The target is the retrotransposon gag domain-containing protein of Buddleja alternifolia.

Target sequence: MQNFEFHFASKRKYAKSITHLFGIRQKDDENLRSFVDHFNDEALDVQGLTNEIKINLMINVLKMGPFANALIRGRPFDMEKLMVVAQKYIYVEEINELKREGRRVQKQLKDKAPETNQS

Starting minibinder: SLEELEESLEEAIAEAERRFRAFIEATAGLVSEDVYDNYQQNRRLISLLQQELREVREEIAEAEAQ

Modelled complex:
Amino acid sequence: MQNFEFHFASKRKYAKSITHLFGIRQKDDENLRSFVDHFNDEALDVQGLTNEIKINLMINVLKMGPFANALIRGRPFDMEKLMVVAQKYIYVEEINELKREGRRVQKQLKDKAPETNQS
Amino acid sequence: SLEELEESLEEAIAEAERRFRAFIEATAGLVSEDVYDNYQQNRRLISLLQQELREVREEIAEAEAQ
Repeated sequence: MQNFEFHFASKRKYAKSITHLFGIRQKDDENLRSFVDHFNDEALDVQGLTNEIKINLMINVLKMGPFANALIRGRPFDMEKLMVVAQKYIYVEEINELKREGRRVQKQLKDKAPETNQS
Repeated sequence: SLEELEESLEEAIAEAERRFRAFIEATAGLVSEDVYDNYQQNRRLISLLQQELREVREEIAEAEAQ
């Protein structure tokens, strides 16, 4: 039913914090920029991680969603390419959040008498 | 050390396996391309860690033979 393909490219060194990285799982209410920045910062302390392991570990601790699916399907070969994809999804997420915030503010203003709504 | 890396990989594999079981339980009865892709991704991560562990164990064995 399933065809599994192994890929490894290893530049191993003595890593102490692989299990620590599992603890950086993206929470349901955590935005993508916060998660990616945090994961990458913590991954710097884990020496010898191959790009392939780091990428697959990040996918594992992401919540399911458009970014995780894009990484699974595109499977970037290195962290630089991963970050290009990440910045696109971070940007879209932030724009959508700003749009949602704007709609909430406008609804609140419409429900109340606006103070300075007209020129 | 190689022995510290070996232990770290063993712990990472155990954690990855625990998370995979939780994923399977959380998605039991769901059939979608996203669930299937994530299932395969979990298996891929475990396979990568296992291969790295095998390589580390070979290096330890080589060092002990010297």

All structures and binding effects described here are computed predictions rather than measurements.

The first variant gives the binder tryptophan in place of Ala16, which rests on target Phe22, and glutamine in place of Glu55, which has no lasting contact. The pair is predicted to weaken the interaction, so the starting design remains the incumbent. No reliable pose emerges, perhaps because tryptophan overfills the space beside Phe22.

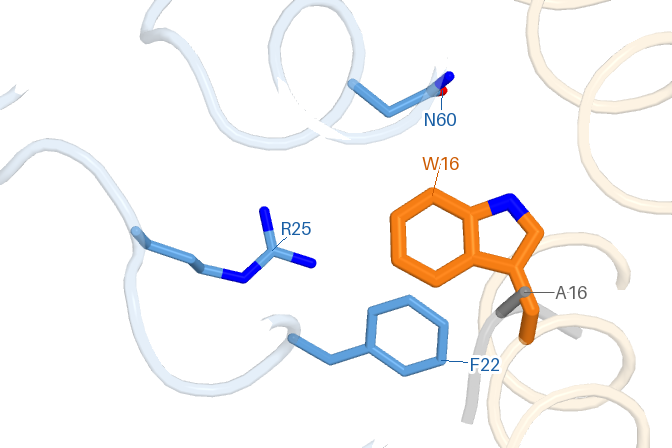
Tryptophan (orange) in place of binder Ala16 (gray), with target Phe22, Arg25 and Asn60 in blue. Dashes in these pictures mark polar contacts in a single prediction; the text follows the consensus of the predictions, so the two can differ.

Next, the binder takes tryptophan in place of Ala12, which touches target Ile18, and phenylalanine in place of the noncontacting Ser47. Computationally, it binds much less favorably than the incumbent. Its placement is uncertain; crowding near Ile18 is one possible cause.

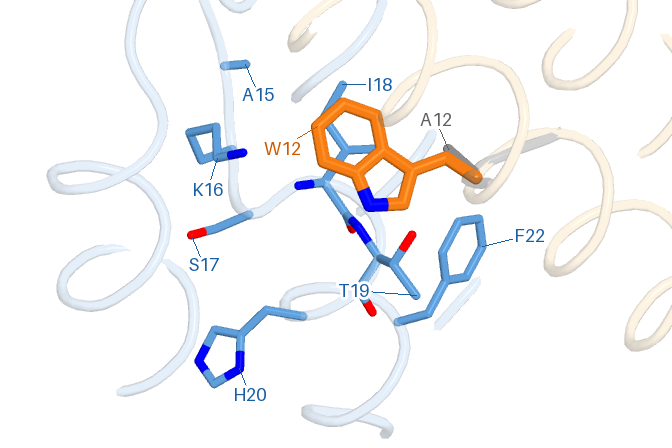
Tryptophan in place of binder Ala12, overlaid on the earlier pose near target Ile18, Thr19 and Phe22.

Tyrosine in place of Arg44 comes with lysine in place of the noncontacting Gln50. Binder Arg44 forms a salt bridge with target Glu52 and touches Asn56, but lies near the target's positive Arg75. The modelled interaction gains greatly in strength, and this variant becomes the incumbent. Tyr44 hydrogen-bonds to target Glu52 and lies against Asn56 and Arg75, while Lys50 stays unengaged. Exchanging charge repulsion for packing plausibly helps, although the edits are not separated.

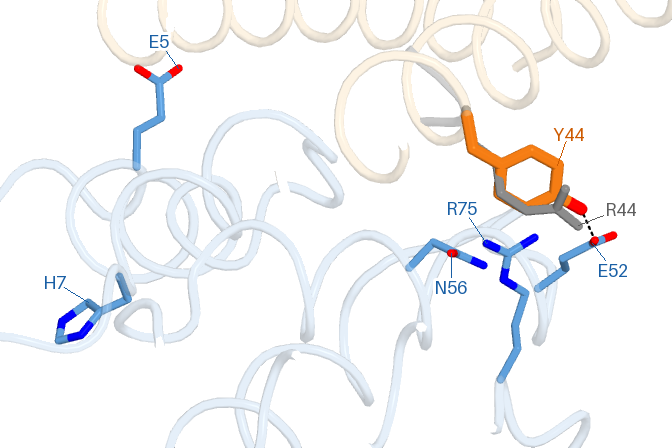
Tyrosine in place of binder Arg44, with target Glu52, Asn56 and Arg75.

Leucine in place of the noncontacting Val35 accompanies asparagine in place of Gln41, which hydrogen-bonds to the target's Asn56 backbone and Asn60 and touches its Ile59 and Ile72. This variant is expected to bind less avidly than the incumbent. Leu35 reaches target Met64, but Asn41 loses the hydrogen bonds, probably because it is shorter.

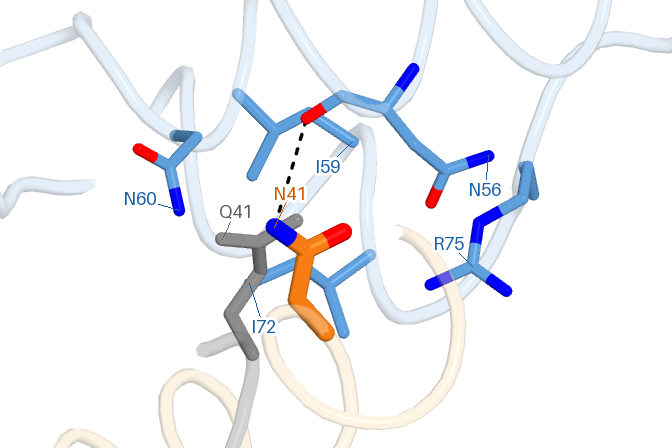
Asparagine in place of binder Gln41, with target Asn56, Ile59, Asn60 and Ile72.

Serine in place of Arg19, which lies on target Phe22 and hydrogen-bonds to Asn60, is paired with tryptophan in place of Tyr44, the partner of target Glu52. The predicted interaction is greatly weakened. No dependable pose is found to show which edit is responsible.

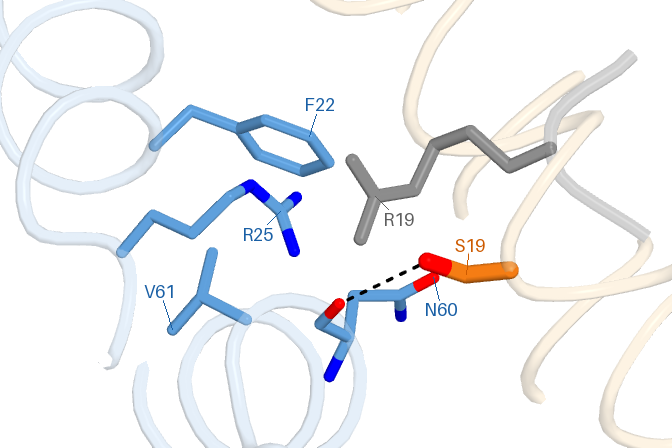
Serine in place of binder Arg19, with target Phe22, Arg25 and Asn60.

Another variant has leucine in place of that same Arg19 and serine in place of Asp34, which hydrogen-bonds to target Asn69. These edits sharply weaken the computed interaction. The binding geometry is unresolved, though leucine cannot supply arginine's side-chain hydrogen bonds.

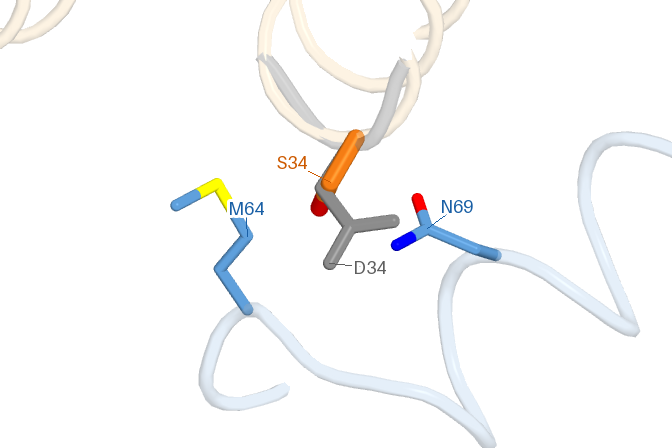
Serine in place of binder Asp34, overlaid on the earlier pose near target Met64 and Asn69.

Glutamate in place of Asp34 and asparagine in place of Tyr44 alter the partners of target Asn69 and Glu52, respectively. Computed binding compares unfavorably with the incumbent's. Glu34 keeps the hydrogen bond and adds contact with target Met64, whereas Asn44 only grazes target Asn56, suggesting that the tyrosine's contacts are missed.

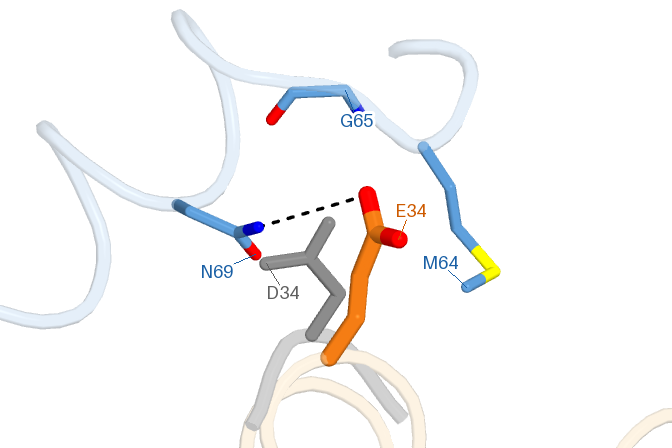
Glutamate in place of binder Asp34, with target Met64, Gly65 and Asn69.

Arginine in place of Gln41, the partner of target Asn56 and Asn60, joins glutamate in place of Leu48, which sits against target Glu52, Ile53 and Asn56. The modelled interaction loses much of its strength. Arg41 hydrogen-bonds to the target backbone at Ile59 and Leu62, but Glu48 trades packing for likely repulsion from target Glu52. Binder Arg19 also loses its bonds to target Asn60.

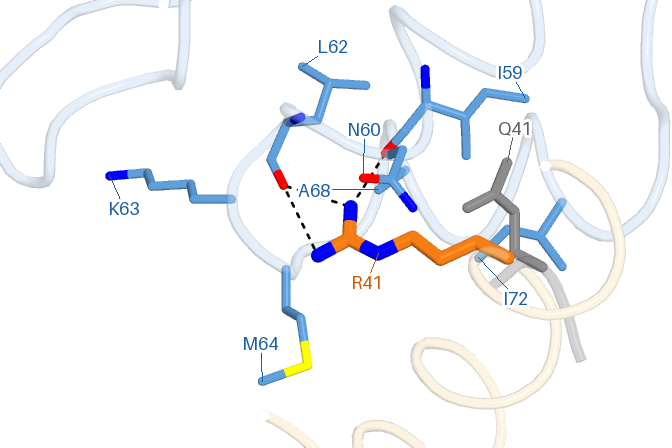
Arginine in place of binder Gln41, with target Ile59, Asn60, Leu62 and Ile72.

Histidine in place of Leu48 and phenylalanine in place of Leu49 change neighbors that both touch target Ile53. The variant is expected to bind far less avidly than the incumbent. It cannot be placed with confidence; rigid rings may fit this surface less well than leucines.

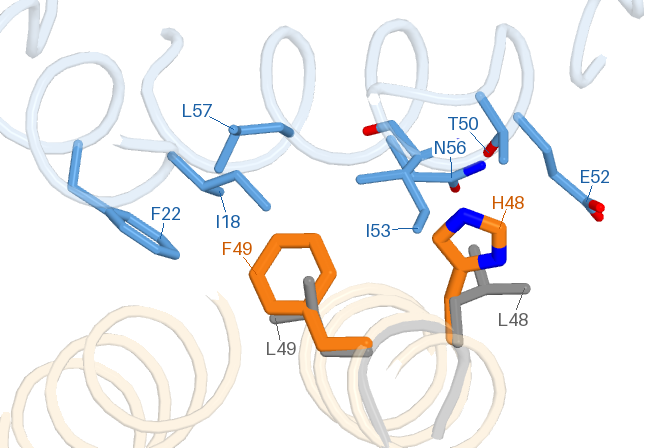
Histidine and phenylalanine in place of binder Leu48 and Leu49, overlaid on the earlier pose near target Glu52, Ile53 and Asn56.

Leucine in place of Phe23, which brushes target Met64, accompanies isoleucine in place of Leu45, which nestles among target Phe22, Asn56, Leu57 and Asn60. The predicted interaction is severely weakened. There is no trustworthy pose, but isoleucine's branching near the backbone could disturb a close fit.

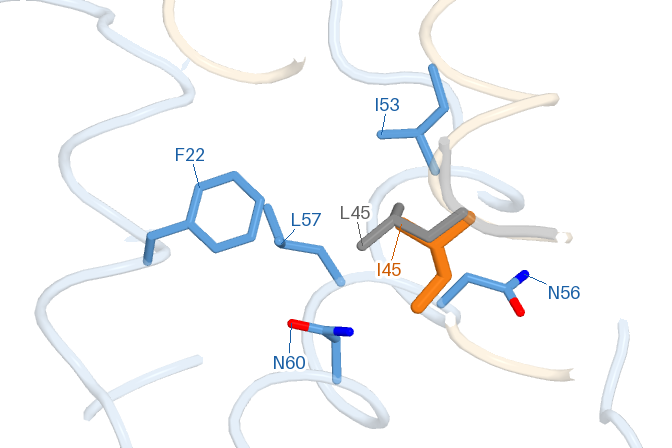
Isoleucine in place of binder Leu45, overlaid on the earlier pose near target Phe22, Asn56, Leu57 and Asn60.

Lysine in place of Glu33, at the fringe of target Arg73, comes with isoleucine in place of Gln41, which bonds to target Asn56 and Asn60. Together they greatly weaken the modelled interaction. The pose is uncertain; positive charge near Arg73 and a lost polar side chain could each contribute.

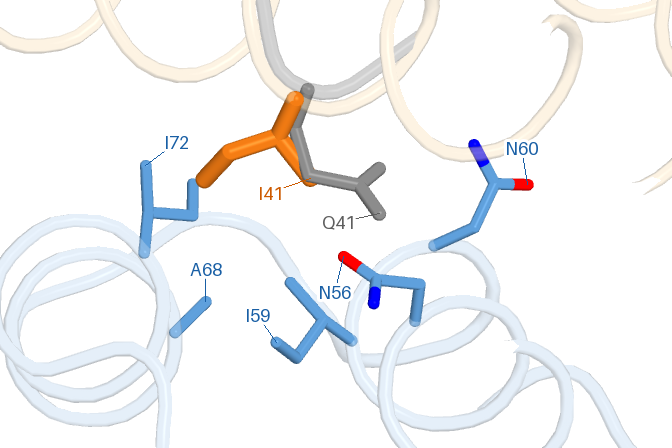
Isoleucine in place of binder Gln41, overlaid on the earlier pose near target Asn56, Asn60 and Ile72.

The binder next carries serine in place of the same Gln41 and aspartate in place of Leu30, a loop residue without steady contacts. Computationally, it binds far less favorably than the incumbent. With no convincing pose, contacts cannot explain the loss.

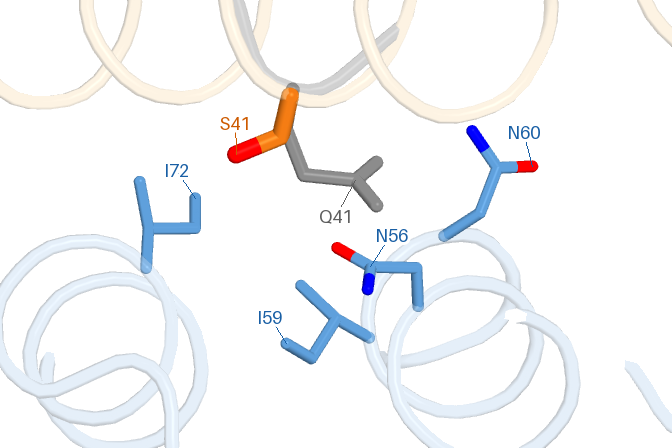
Serine in place of binder Gln41, overlaid on the earlier pose near target Asn56, Asn60 and Ile72.

Glutamate in place of the noncontacting Ala22 is combined with arginine in place of the binder's own Glu52, which touches target Ile53. The predicted interaction gains strength, and both edits enter the incumbent. Arg52 retains that contact and hydrogen-bonds to the backbone of target Gly48, while Glu22 finds no partner. Arginine's reach and hydrogen-bond donors may account for the gain, though neither edit is tested alone.

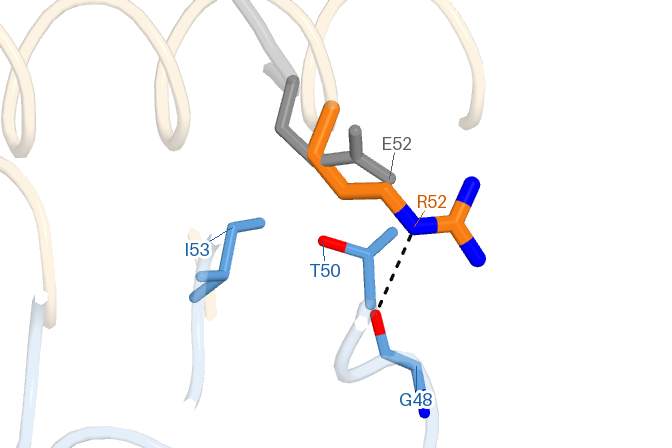
Arginine in place of binder Glu52, with target Gly48, Thr50 and Ile53.

Arginine in place of Tyr44, which contacts target Glu52 and Asn56, is paired with histidine in place of Arg52, which contacts target Gly48 and Ile53. This variant is expected to bind much less avidly than the incumbent. Arg44 holds no stable contact and His52 now meets target Tyr14 and Ala15, suggesting that the binder has shifted.

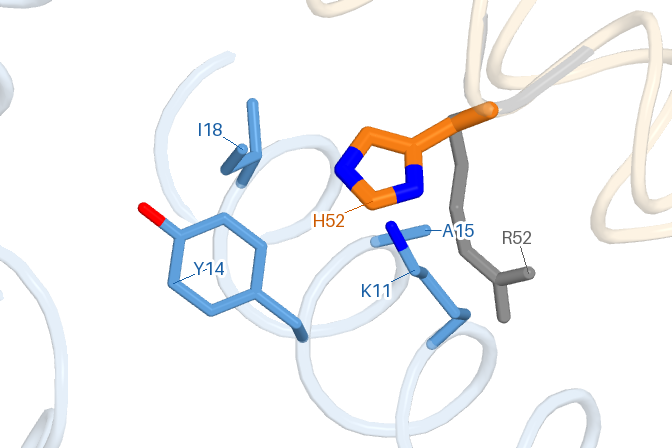
Histidine in place of binder Arg52 near target Tyr14 and Ala15, with the old binder overlaid on the new pose.

Phenylalanine in place of Gln41 and asparagine in place of Leu48 both alter contacts with target Asn56. The computed interaction is greatly weakened. Phe41 packs without hydrogen bonding, and Asn48 bonds to target Glu52 but leaves Ile53 and Asn56. Lost bonds from binder Arg19 and Asn42 to target Asn60 may add to the cost.

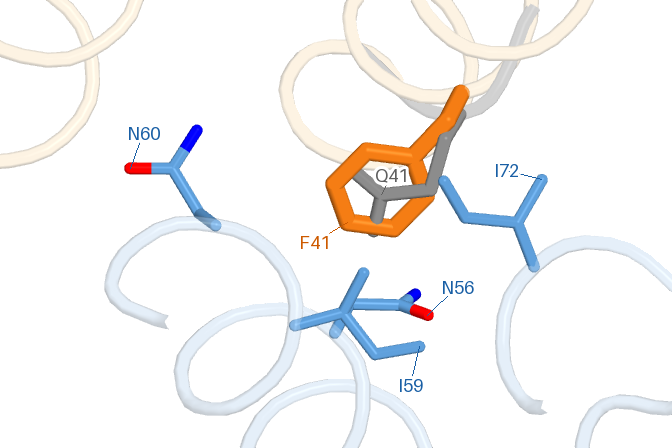
Phenylalanine in place of binder Gln41, with target Asn56, Ile59, Asn60 and Ile72.

Glutamine in place of Glu15, which touches target Phe22, accompanies serine in place of Gln41, still bonded to target Asn56 and Asn60. The pair leaves the predicted interaction about unchanged, and the incumbent stays. Gln15 remains on target Phe22, while Ser41 touches only target Ile72. Added packing by binder Asp34 and Asn38 may compensate, so Gln41's hydrogen bonds appear dispensable in this setting.

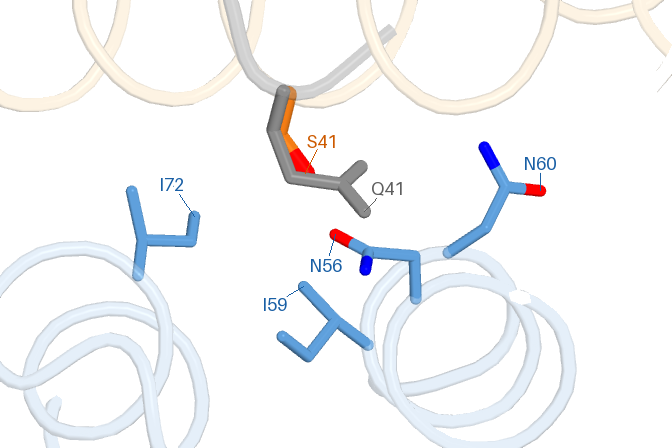
Serine in place of binder Gln41, with target Asn56, Ile59, Asn60 and Ile72.

Lysine in place of Ala16 and tryptophan in place of Leu45 enlarge side chains that both meet target Phe22. Computed binding compares very unfavorably with the incumbent's. No credible pose results, consistent with limited room around that ring.

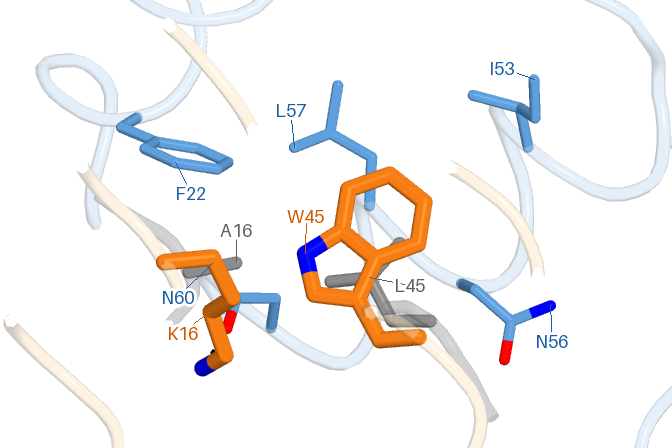
Tryptophan and lysine in place of binder Leu45 and Ala16, with target Phe22, Leu57 and Asn60.

Leucine in place of Glu15, beside target Phe22, joins histidine in place of Asn38, which skims target Met64, Asn69 and Ile72. The modelled interaction gains strength, making this variant the incumbent. Leu15 covers target Thr19 and Phe22, and His38 settles against target Met64 and Ile72 while hydrogen-bonding to Asn69. Fuller packing at either site could outweigh binder Arg19's lost bonds to target Asn60.

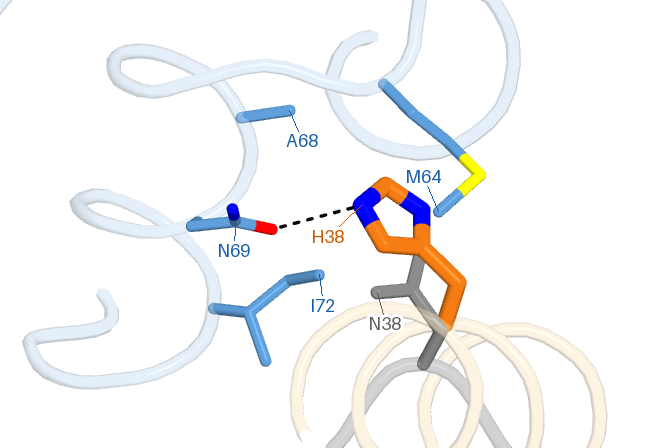
Histidine in place of binder Asn38, with target Met64, Asn69 and Ile72.

Asparagine in place of Leu48 and lysine in place of Arg52 change residues that both lean on target Ile53. The variant is expected to bind far less avidly than the incumbent. Lys52 keeps that contact, but Asn48 gives it up and hydrogen-bonds to target Asn56, while binder Gln41 leaves target Asn60. Lost nonpolar packing is a plausible cause.

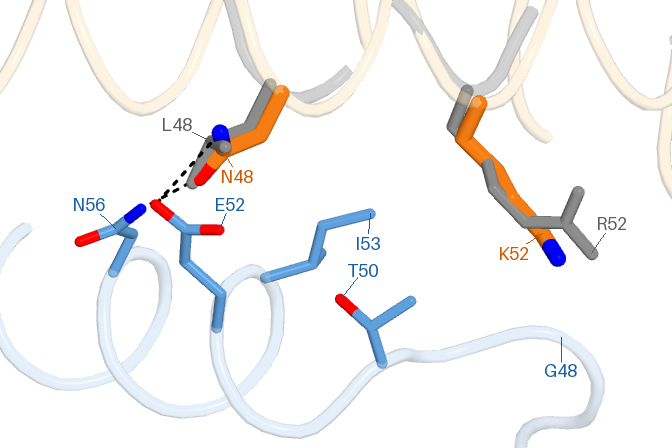
Asparagine and lysine in place of binder Leu48 and Arg52, with target Glu52, Ile53 and Asn56.

The best design overall carries Leu15, Glu22, His38, Tyr44, Lys50 and Arg52. It has a confidently modelled interface and is predicted to bind far better than the start.

Final sequence: SLEELEESLEEAIALAERRFREFIEATAGLVSEDVYDHYQQNRYLISLLKQRLREVREEIAEAEAQ

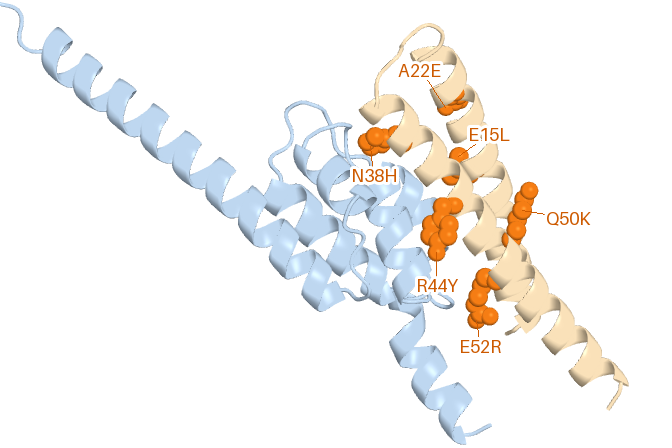
The final complex, with the target pale blue, the binder pale orange and side chains changed from the start as orange spheres.

The predictions favor a binder with closely fitted nonpolar side chains: small Ala12 and Ala16 against target Ile18 and Phe22, Leu15 and Leu45 around target Phe22, and Leu48 and Leu49 on target Ile53. Around this core they favor residues that both pack and hydrogen-bond, namely Tyr44 by target Glu52 and Arg75, His38 by target Met64 and Asn69, and Arg19 on target Phe22. Gln41 suits target Asn56 and Asn60, although serine is tolerated in one pairing. Acidic binder residues 33, 34 and 37 complement target Arg73, and arginine suits binder position 52.

Because all edits come in pairs, preferences at single positions remain inferences. With that caution, the predictions disfavor bulk at binder positions 12 and 16, a reshaped side chain at 45, polar replacements at 48, loss of tyrosine at 44, and like charges facing target Glu52, Arg73 or Arg75.